# Editing a nanobody against a Pedobacter DUF4397 domain-containing protein

Target, the DUF4397 domain-containing protein from Pedobacter: MVTLKVTINGGIAPLPVKIYVDNLASTNDFRFTRDESFEEPLNLQPGKYSIMVGGKNPENGNTDVSLTGEFIDGPEPQSSFNRSTPVFSVLFFIEV

Starting nanobody, numbered sequentially rather than by an antibody scheme: EVQLVESGGGLVQAGGSLRLSCVASGINISNHYTAWYRQPPGNERDWVATIYRERKIYADSVKGRFTVSRDNAKNTLYLQMNSLEPEDTATYYCWDRLERIWGQGTLVTVSS

This is the structural model for those sequences.
């Protein structure tokens, strides 16, 4: 079980947060968006993945992004990020 | 000793192009998950692009303008940056996942 948590602080995000889950060994990738803070369980088959979270902060806001669960390897480079830039993209490598 | 060394940064006018290089020594990166990151002045280091085997993945802010590639014979990761904007001003770093190492960075300044 892998859980992605995104917390948007300081207001309402002007655009939906984008989540890209790329299976690195296949084309079985999936995409979704969220309009607000969320916690999302990801049911991933065994394999290597890149998980990208991209968004735009509310004015003077920031966003926390974390990935938790059972991993063979990762999350890398970090298991959590905080971003206060107006536009952000964070990426996790994992193996499950 | 394992090292990543970036080069190719400099001052460029908006709309211009630069090609960054990241030369790896002490390891062979041909099958590695490797990436470019950038740190704008006064900000956190942000992900830009990743290459793993044939897969190339880009941040939305650079998609269509930047291209990541790797020359396995030279053990070198590249970032081709086109249509540069002042917001692309940052120190650019390469990163190798397997070794968990960063380069020292190369500064790119885009003037208006």
């Amino acid at each position: 079980m892998v859980t992605l948590k995104v917390t948007i602080n300081g207001g309402i995000a002007p655009l939906p947060v984008k989540i890209y889950v790329d299976n690195l060994a296949s084309t079985n990738d999936f995409r979704f968006t969220r309009d607000e803070s969320f916690e999302e369980p990801l049911n991933l088959q065994p394999g290597k993945y890149s998980i990208m979270v991209g968004g735009k902060n509310p004015e003077n806001g920031n966003t926390d992004v974390s990935l938790t669960g059972e991993f063979i390897d990762g999350p890398e480079p970090q298991s959590s990020f905080n971003r206060s830039t107006p536009v952000f993209s964070v990426l996790f490598f994992i193996e499950v | 000793e394992v090292q990543l060394v970036e080069s190719g940064g400099g001052l460029v006018q908006a709309g211009g192009s630069l090609r960054l290089s990241c030369v790896a020594s002490g390891i062979n990166i041909s099958n590695h998950y490797t990436a470019w990151y950038r740190q704008p002045p006064g900000n956190e280091r942000d992900w830009v692009a990743t290459i793993y085997r044939e897969r190339k993945i880009y941040a939305d802010s650079v998609k269509g303008r930047f291209t990541v590639s790797r020359d396995n014979a030279k053990n070198t990761l590249y970032l081709q940056m086109n249509s540069l904007e002042p917001e692309d001003t940052a120190t650019y770093y390469c990163w190798d996942r397997l070794e968990r190492i960063w380069g020292q960075g190369t500064l790119v300044t885009v003037s208006s």

Every structure and every effect on binding described here came from a computational prediction, and none was measured.

1. The first variant combined W95→F and R100→H in the binder's CDR3. W95 had rested against target E76 and P77, while R100 formed salt bridges with target D73 and E76. Relative to the starting template, the pair made the nanobody a far poorer predicted binder. It could no longer be placed reliably on the target. A smaller ring and the loss of a dependable positive charge were both plausible causes, but their effects could not be separated.

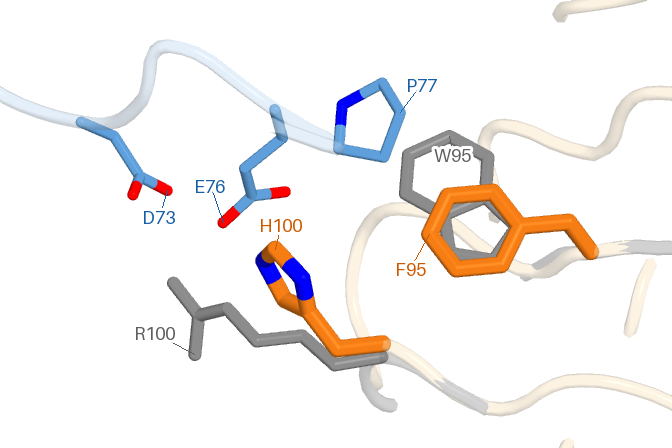
W95→F and R100→H laid onto the earlier design's pose near target D73, E76 and P77, with old side chains gray, new ones orange and target residues blue. These views use one predicted model apiece and draw its polar contacts as dashes; the discussion ignores those that don't recur across predictions.

2. R100→H appeared again, this time with R55→Q in CDR2. Besides the CDR3 salt bridges, this involved those from R55 to target D22 and D29, and its hydrogen bonds to the backbone of target N23 and S26. With these edits, the binder was predicted to grip the target far worse. No dependable binding mode emerged, perhaps because charge had been withdrawn from two acidic patches at once.

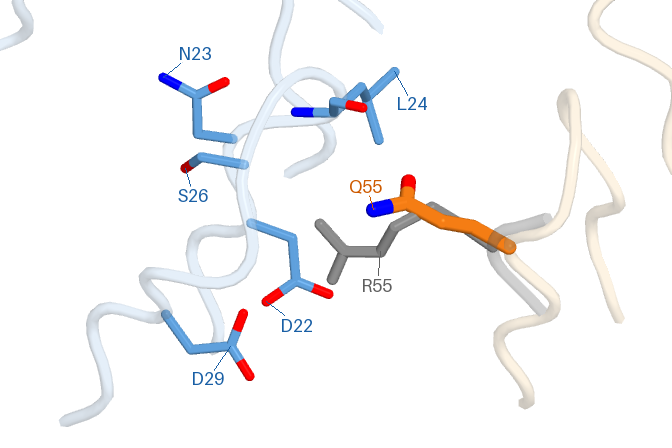
R55→Q beside target D22, N23, L24, S26 and D29.

3. Y33→L replaced a CDR1 tyrosine that lay against target L24, L91 and F93 and hydrogen-bonded to target S50. The variant was dropped, as its modelled binding was much worse. Its position on the target was uncertain, but leucine probably could not cover this hydrophobic patch as a broad, flat ring did.

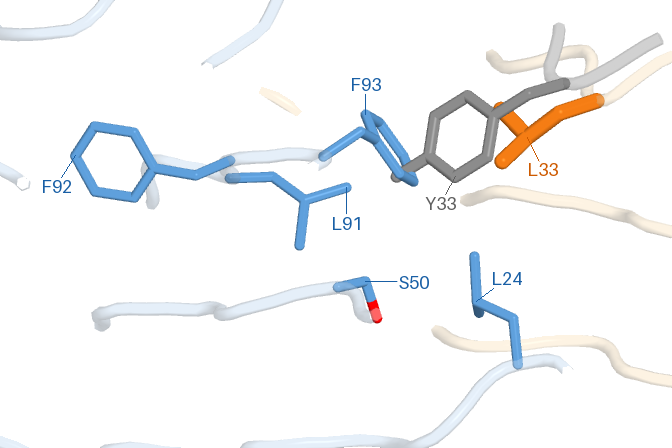
Y33→L among target L24, S50, L91 and F93.

4. R100→L changed only the arginine that paired with target D73 and E76. This variant lost a great deal of predicted affinity and had no well-defined placement. A hydrocarbon side chain offers two carboxylates neither charge nor hydrogen bonds, which suggested that those salt bridges mattered in their own right.

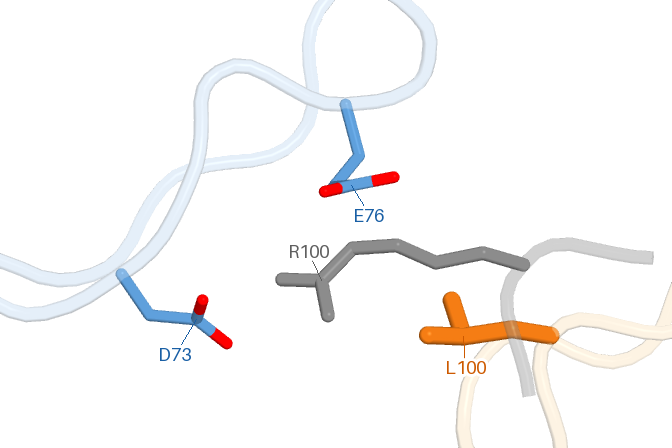
R100→L opposite target D73 and E76.

5. Y52→R altered the CDR2 tyrosine that leaned on target L24. Compared with the template, the edit made the nanobody a much poorer binder in the prediction. The complex was too uncertain to read contacts from. A flexible, charged side chain was presumably a poor substitute for a ring against leucine.

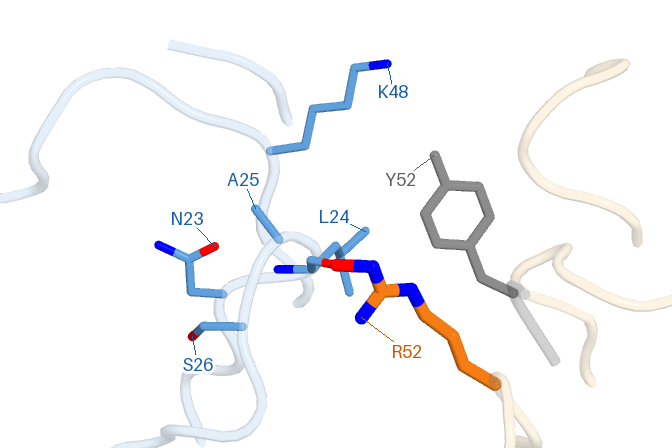
Y52→R near target N23, L24, A25, S26 and K48.

6. T50→W put a large aromatic in CDR2, where threonine had only grazed target L91. With tryptophan, the binder was expected to hold the target far less well. No convincing arrangement of the two proteins was found, possibly because the rigid indole did not fit the available space. The starting design remained the template.

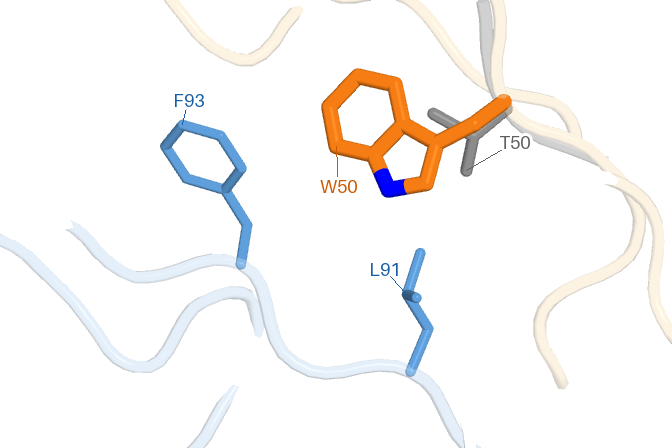
T50→W next to target L91 and F93.

7. T50→R came together with R55→K. T50 had just reached target L91, and R55 had engaged target D22, D29 and the nearby loop backbone. The variant was a keeper, predicted to bind better, and became the template. R50 formed a salt bridge with target D22, hydrogen-bonded to target S50 and lay along L91, while K55 preserved the old arginine's polar contacts. Binder I57 also met target L91, which binder Y33 no longer touched. Arginine's long stem and charged tip seemed suited to this mixed surface, though this variant alone could not apportion the credit.

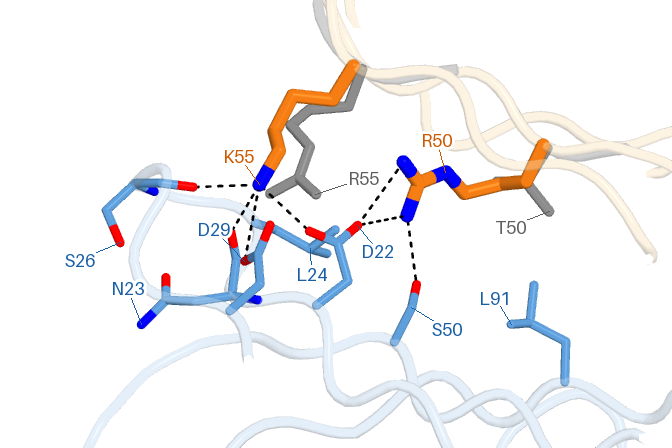
T50→R and R55→K with target D22, N23, S26, D29, S50 and L91.

8. R50→Q neutralized the residue that now touched target D22, S50 and L91. The binder's computed affinity fell sharply. Glutamine kept the hydrogen bond and the packing but could not form the salt bridge. Among other shifts, binder K55 lost its own bridge to target D22, and binder Y33 its hydrogen bond. The likely cost was leaving D22 without those positive partners.

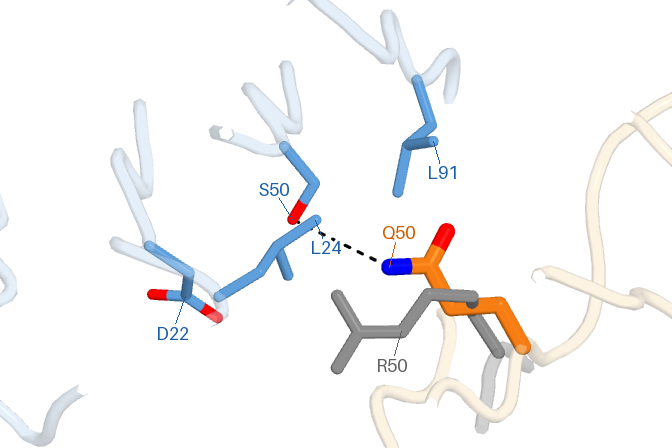
R50→Q facing target D22, L24, S50 and L91.

9. Y33→G removed the side chain that contacted target L24 and F93 and hydrogen-bonded to target S50. Against the template, this made the nanobody a far weaker predicted binder. Glycine made no consistent contact. Binder R50 and W95 both picked up target F93, but apparently could not make up for the missing ring.

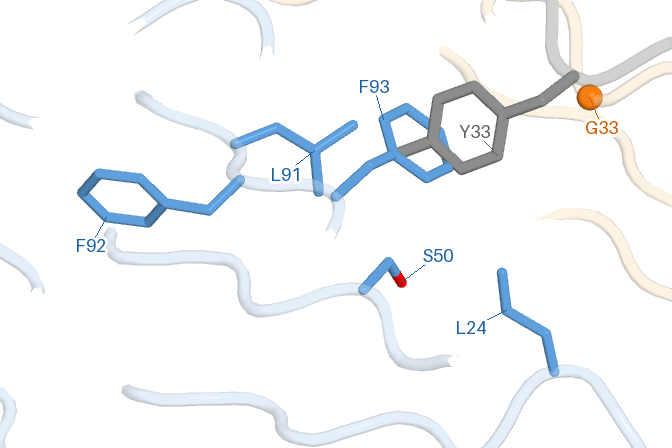
Y33→G with target L24, S50, L91 and F93 around it.

10. W95→I exchanged the indole lying on target E76 and P77 for a branched aliphatic group. With isoleucine, the modelled grip on the target was much worse, and the binder had no trustworthy docking position. Proline rings stack well against aromatic faces, so losing that face was a reasonable explanation.

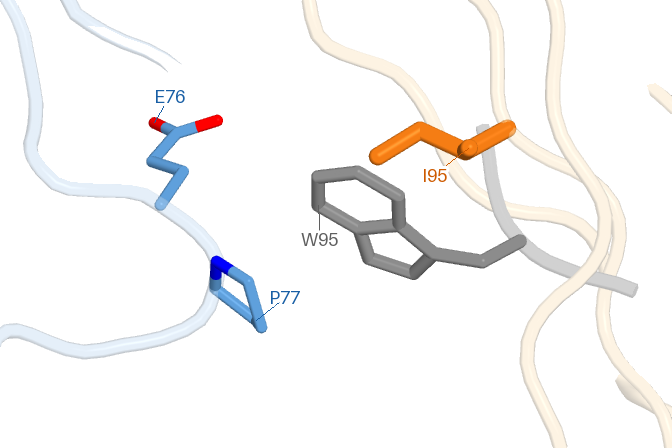
W95→I beside target E76 and P77.

11. R50→Y put an aromatic in place of the arginine spanning target D22, S50 and L91. This variant was discarded, with far worse predicted binding. As with tryptophan here, the prediction did not settle on a complex. Tyrosine lacked the charge for D22, and its stiff ring may also have fitted badly.

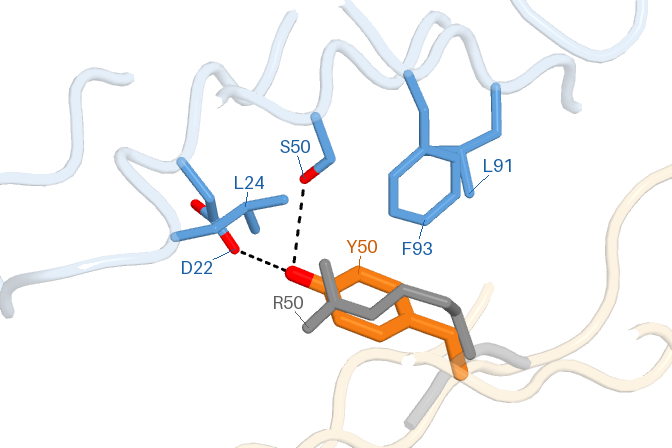
R50→Y near target D22, L24, S50, L91 and F93.

12. K55→R restored the original residue while retaining R50. The lysine had bridged to target D22 and D29 and bonded to the backbone of N23 and S26. The variant lost much of its predicted affinity. Arginine held on to D22 and S26 but missed D29 and N23. Since it had reached all four when binder position 50 was threonine, the trouble may have been fitting two bulky guanidinium groups around D22.

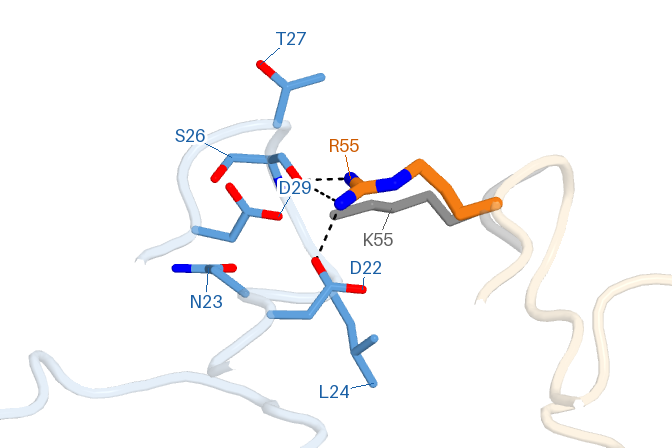
K55→R against target D22, N23, S26 and D29.

13. Y33→F removed only the hydroxyl that bonded to target S50, leaving the ring that touched target L24 and F93. Relative to the template, the edit made the nanobody a better predicted binder, and it was carried forward. F33 nestled against target L24, S50, L91 and F93. Binder W47 gained target V90, binder I57 shifted from target L91 to D22 and M52, and binder K55 lost its hydrogen bonds to the target backbone. A fully nonpolar ring probably sat better in this patch, particularly with binder R50 already bonding to the serine.

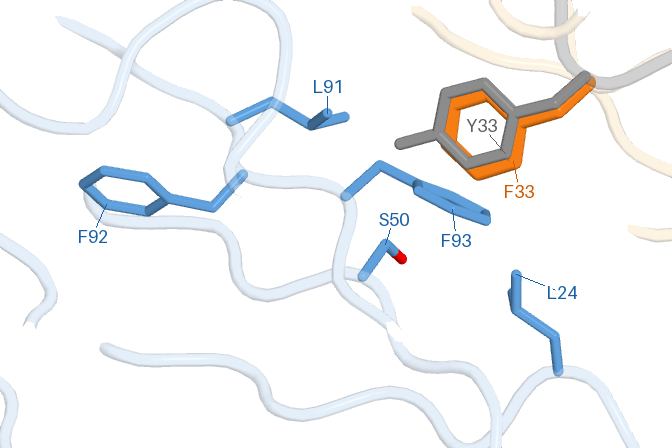
Y33→F amid target L24, S50, L91 and F93.

14. F33→L and R50→T replaced both the ring on that hydrophobic patch and the arginine reaching target D22, S50 and L91. With both edits, the binder was computed to grip far worse. Its orientation on the target was left unresolved. Either edit could have contributed, since giving up the ring or the arginine had each been costly before.

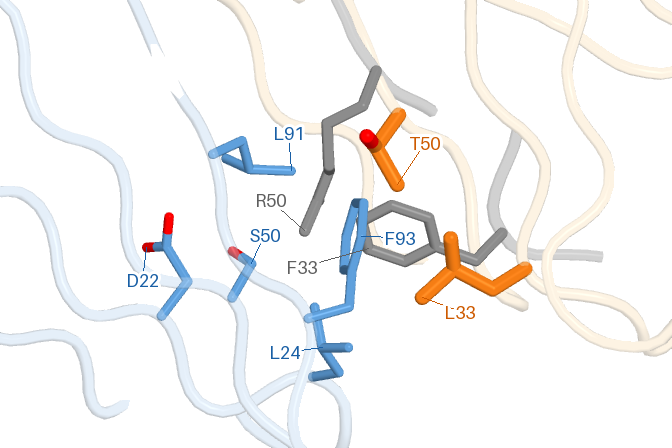
F33→L and R50→T with target D22, L24, S50, L91 and F93.

15. Y52→L was paired with R100→N. Y52 had touched target L24, and R100 had paired with target D73 and E76. The variant was dropped, its predicted binding being much weaker. L52 still reached L24, whereas N100 made no lasting contact, and binder R50 lost its hydrogen bond to target S50. The missing salt bridges were the likelier cause, given R100→L, although a cost from leucine could not be excluded.

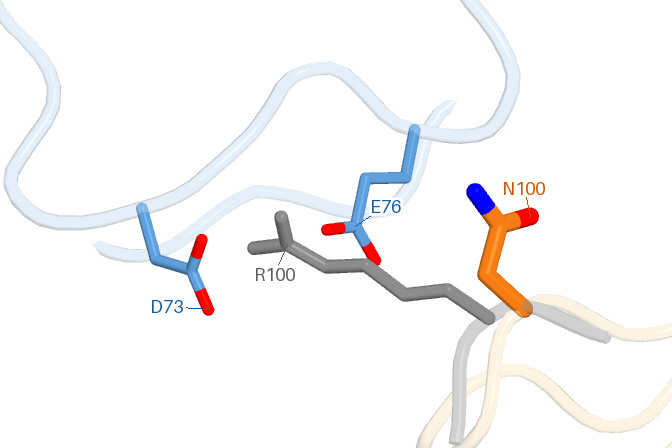
R100→N across from target D73 and E76.

16. I57→R changed a CDR2 isoleucine that sat against target Y20, D22 and M52. The variant gained predicted affinity and became the template. R57 kept the packing against Y20 and M52 and added salt bridges to target D22 and D29. Binder K55 gave up its bridge to D22 and regained the backbone of target N23, while framework E44 and D46 picked up target S84 and F88, respectively. Arginine's stem apparently did the isoleucine's job while its tip complemented the neighbouring acids.

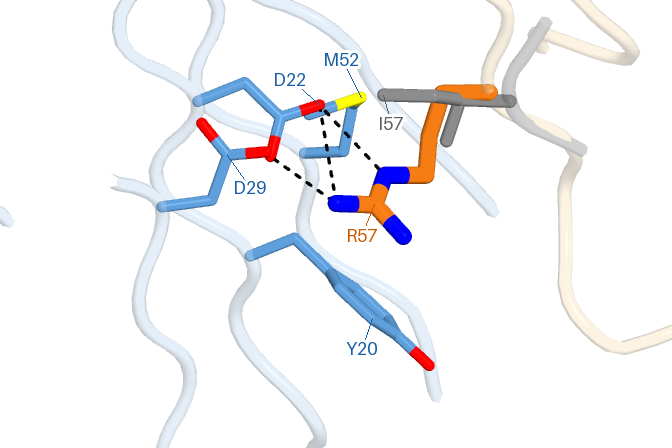
I57→R beside target Y20, D22, D29 and M52.

17. F33→L was combined with R57→K. F33 had covered target L24, S50, L91 and F93, and R57 had engaged target Y20, M52, D22 and D29. Next to the template, the result was a far poorer predicted binder. L33 reached only L24 and F93. K57 still touched M52 and D22 and bridged to D29, but lost Y20 and ceded the D22 salt bridge to binder K55. Binder K63 also lost a hydrogen bond to target Y20. Thinner contact at both sites probably contributed, but the lysine's share was not isolated.

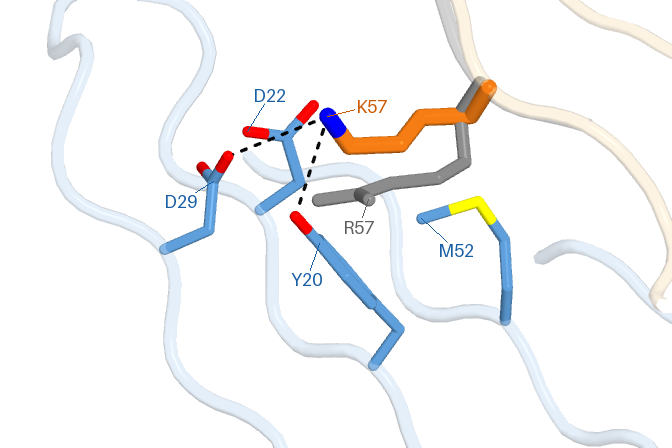
R57→K near target Y20, D22, D29 and M52.

The best design was variant 16, which carried Y33→F, T50→R, R55→K and I57→R. Its interface was modelled with confidence, and it was predicted to bind far better than the starting nanobody.

Final sequence: EVQLVESGGGLVQAGGSLRLSCVASGINISNHFTAWYRQPPGNERDWVARIYREKKRYADSVKGRFTVSRDNAKNTLYLQMNSLEPEDTATYYCWDRLERIWGQGTLVTVSS

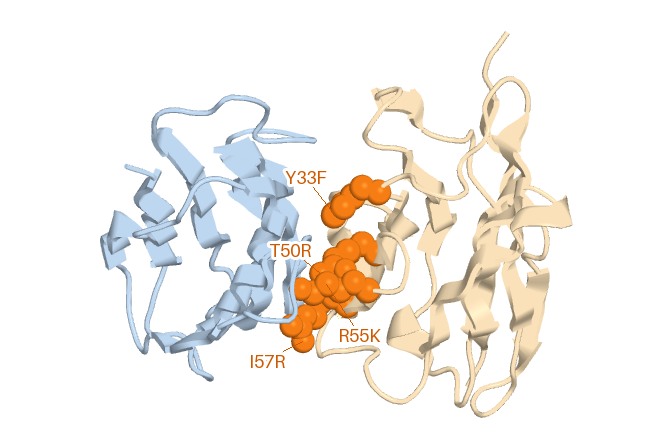
The whole final complex, with the target pale blue, the binder pale orange and the side chains that differ from the start as orange spheres.

Overall, the predictions favored a binder that covered the target's hydrophobic patch and brought positive charge to two acidic sites. At target L24, L91 and F93, they preferred an aromatic at binder position 33, with phenylalanine ahead of tyrosine. Around target D22 and D29, they favored arginine at binder positions 50 and 57, and lysine at 55 once R50 was present. At target D73, E76 and P77, they favored keeping binder R100 for charge and W95 for packing. Binder Y52 was also best left against target L24. Binder R97 and framework residues such as D46, W47 and D60 made further contacts, but were never varied.

The edits to avoid, by these predictions, were those that removed the rings at binder positions 33 or 95, put an aromatic at 50, or neutralized 50 or 100. Positive charge needed careful placement, since arginine fared badly at 52, and at 55 alongside R50. It was favored where its tip could reach a target carboxylate while its stem lay against the neighbouring surface.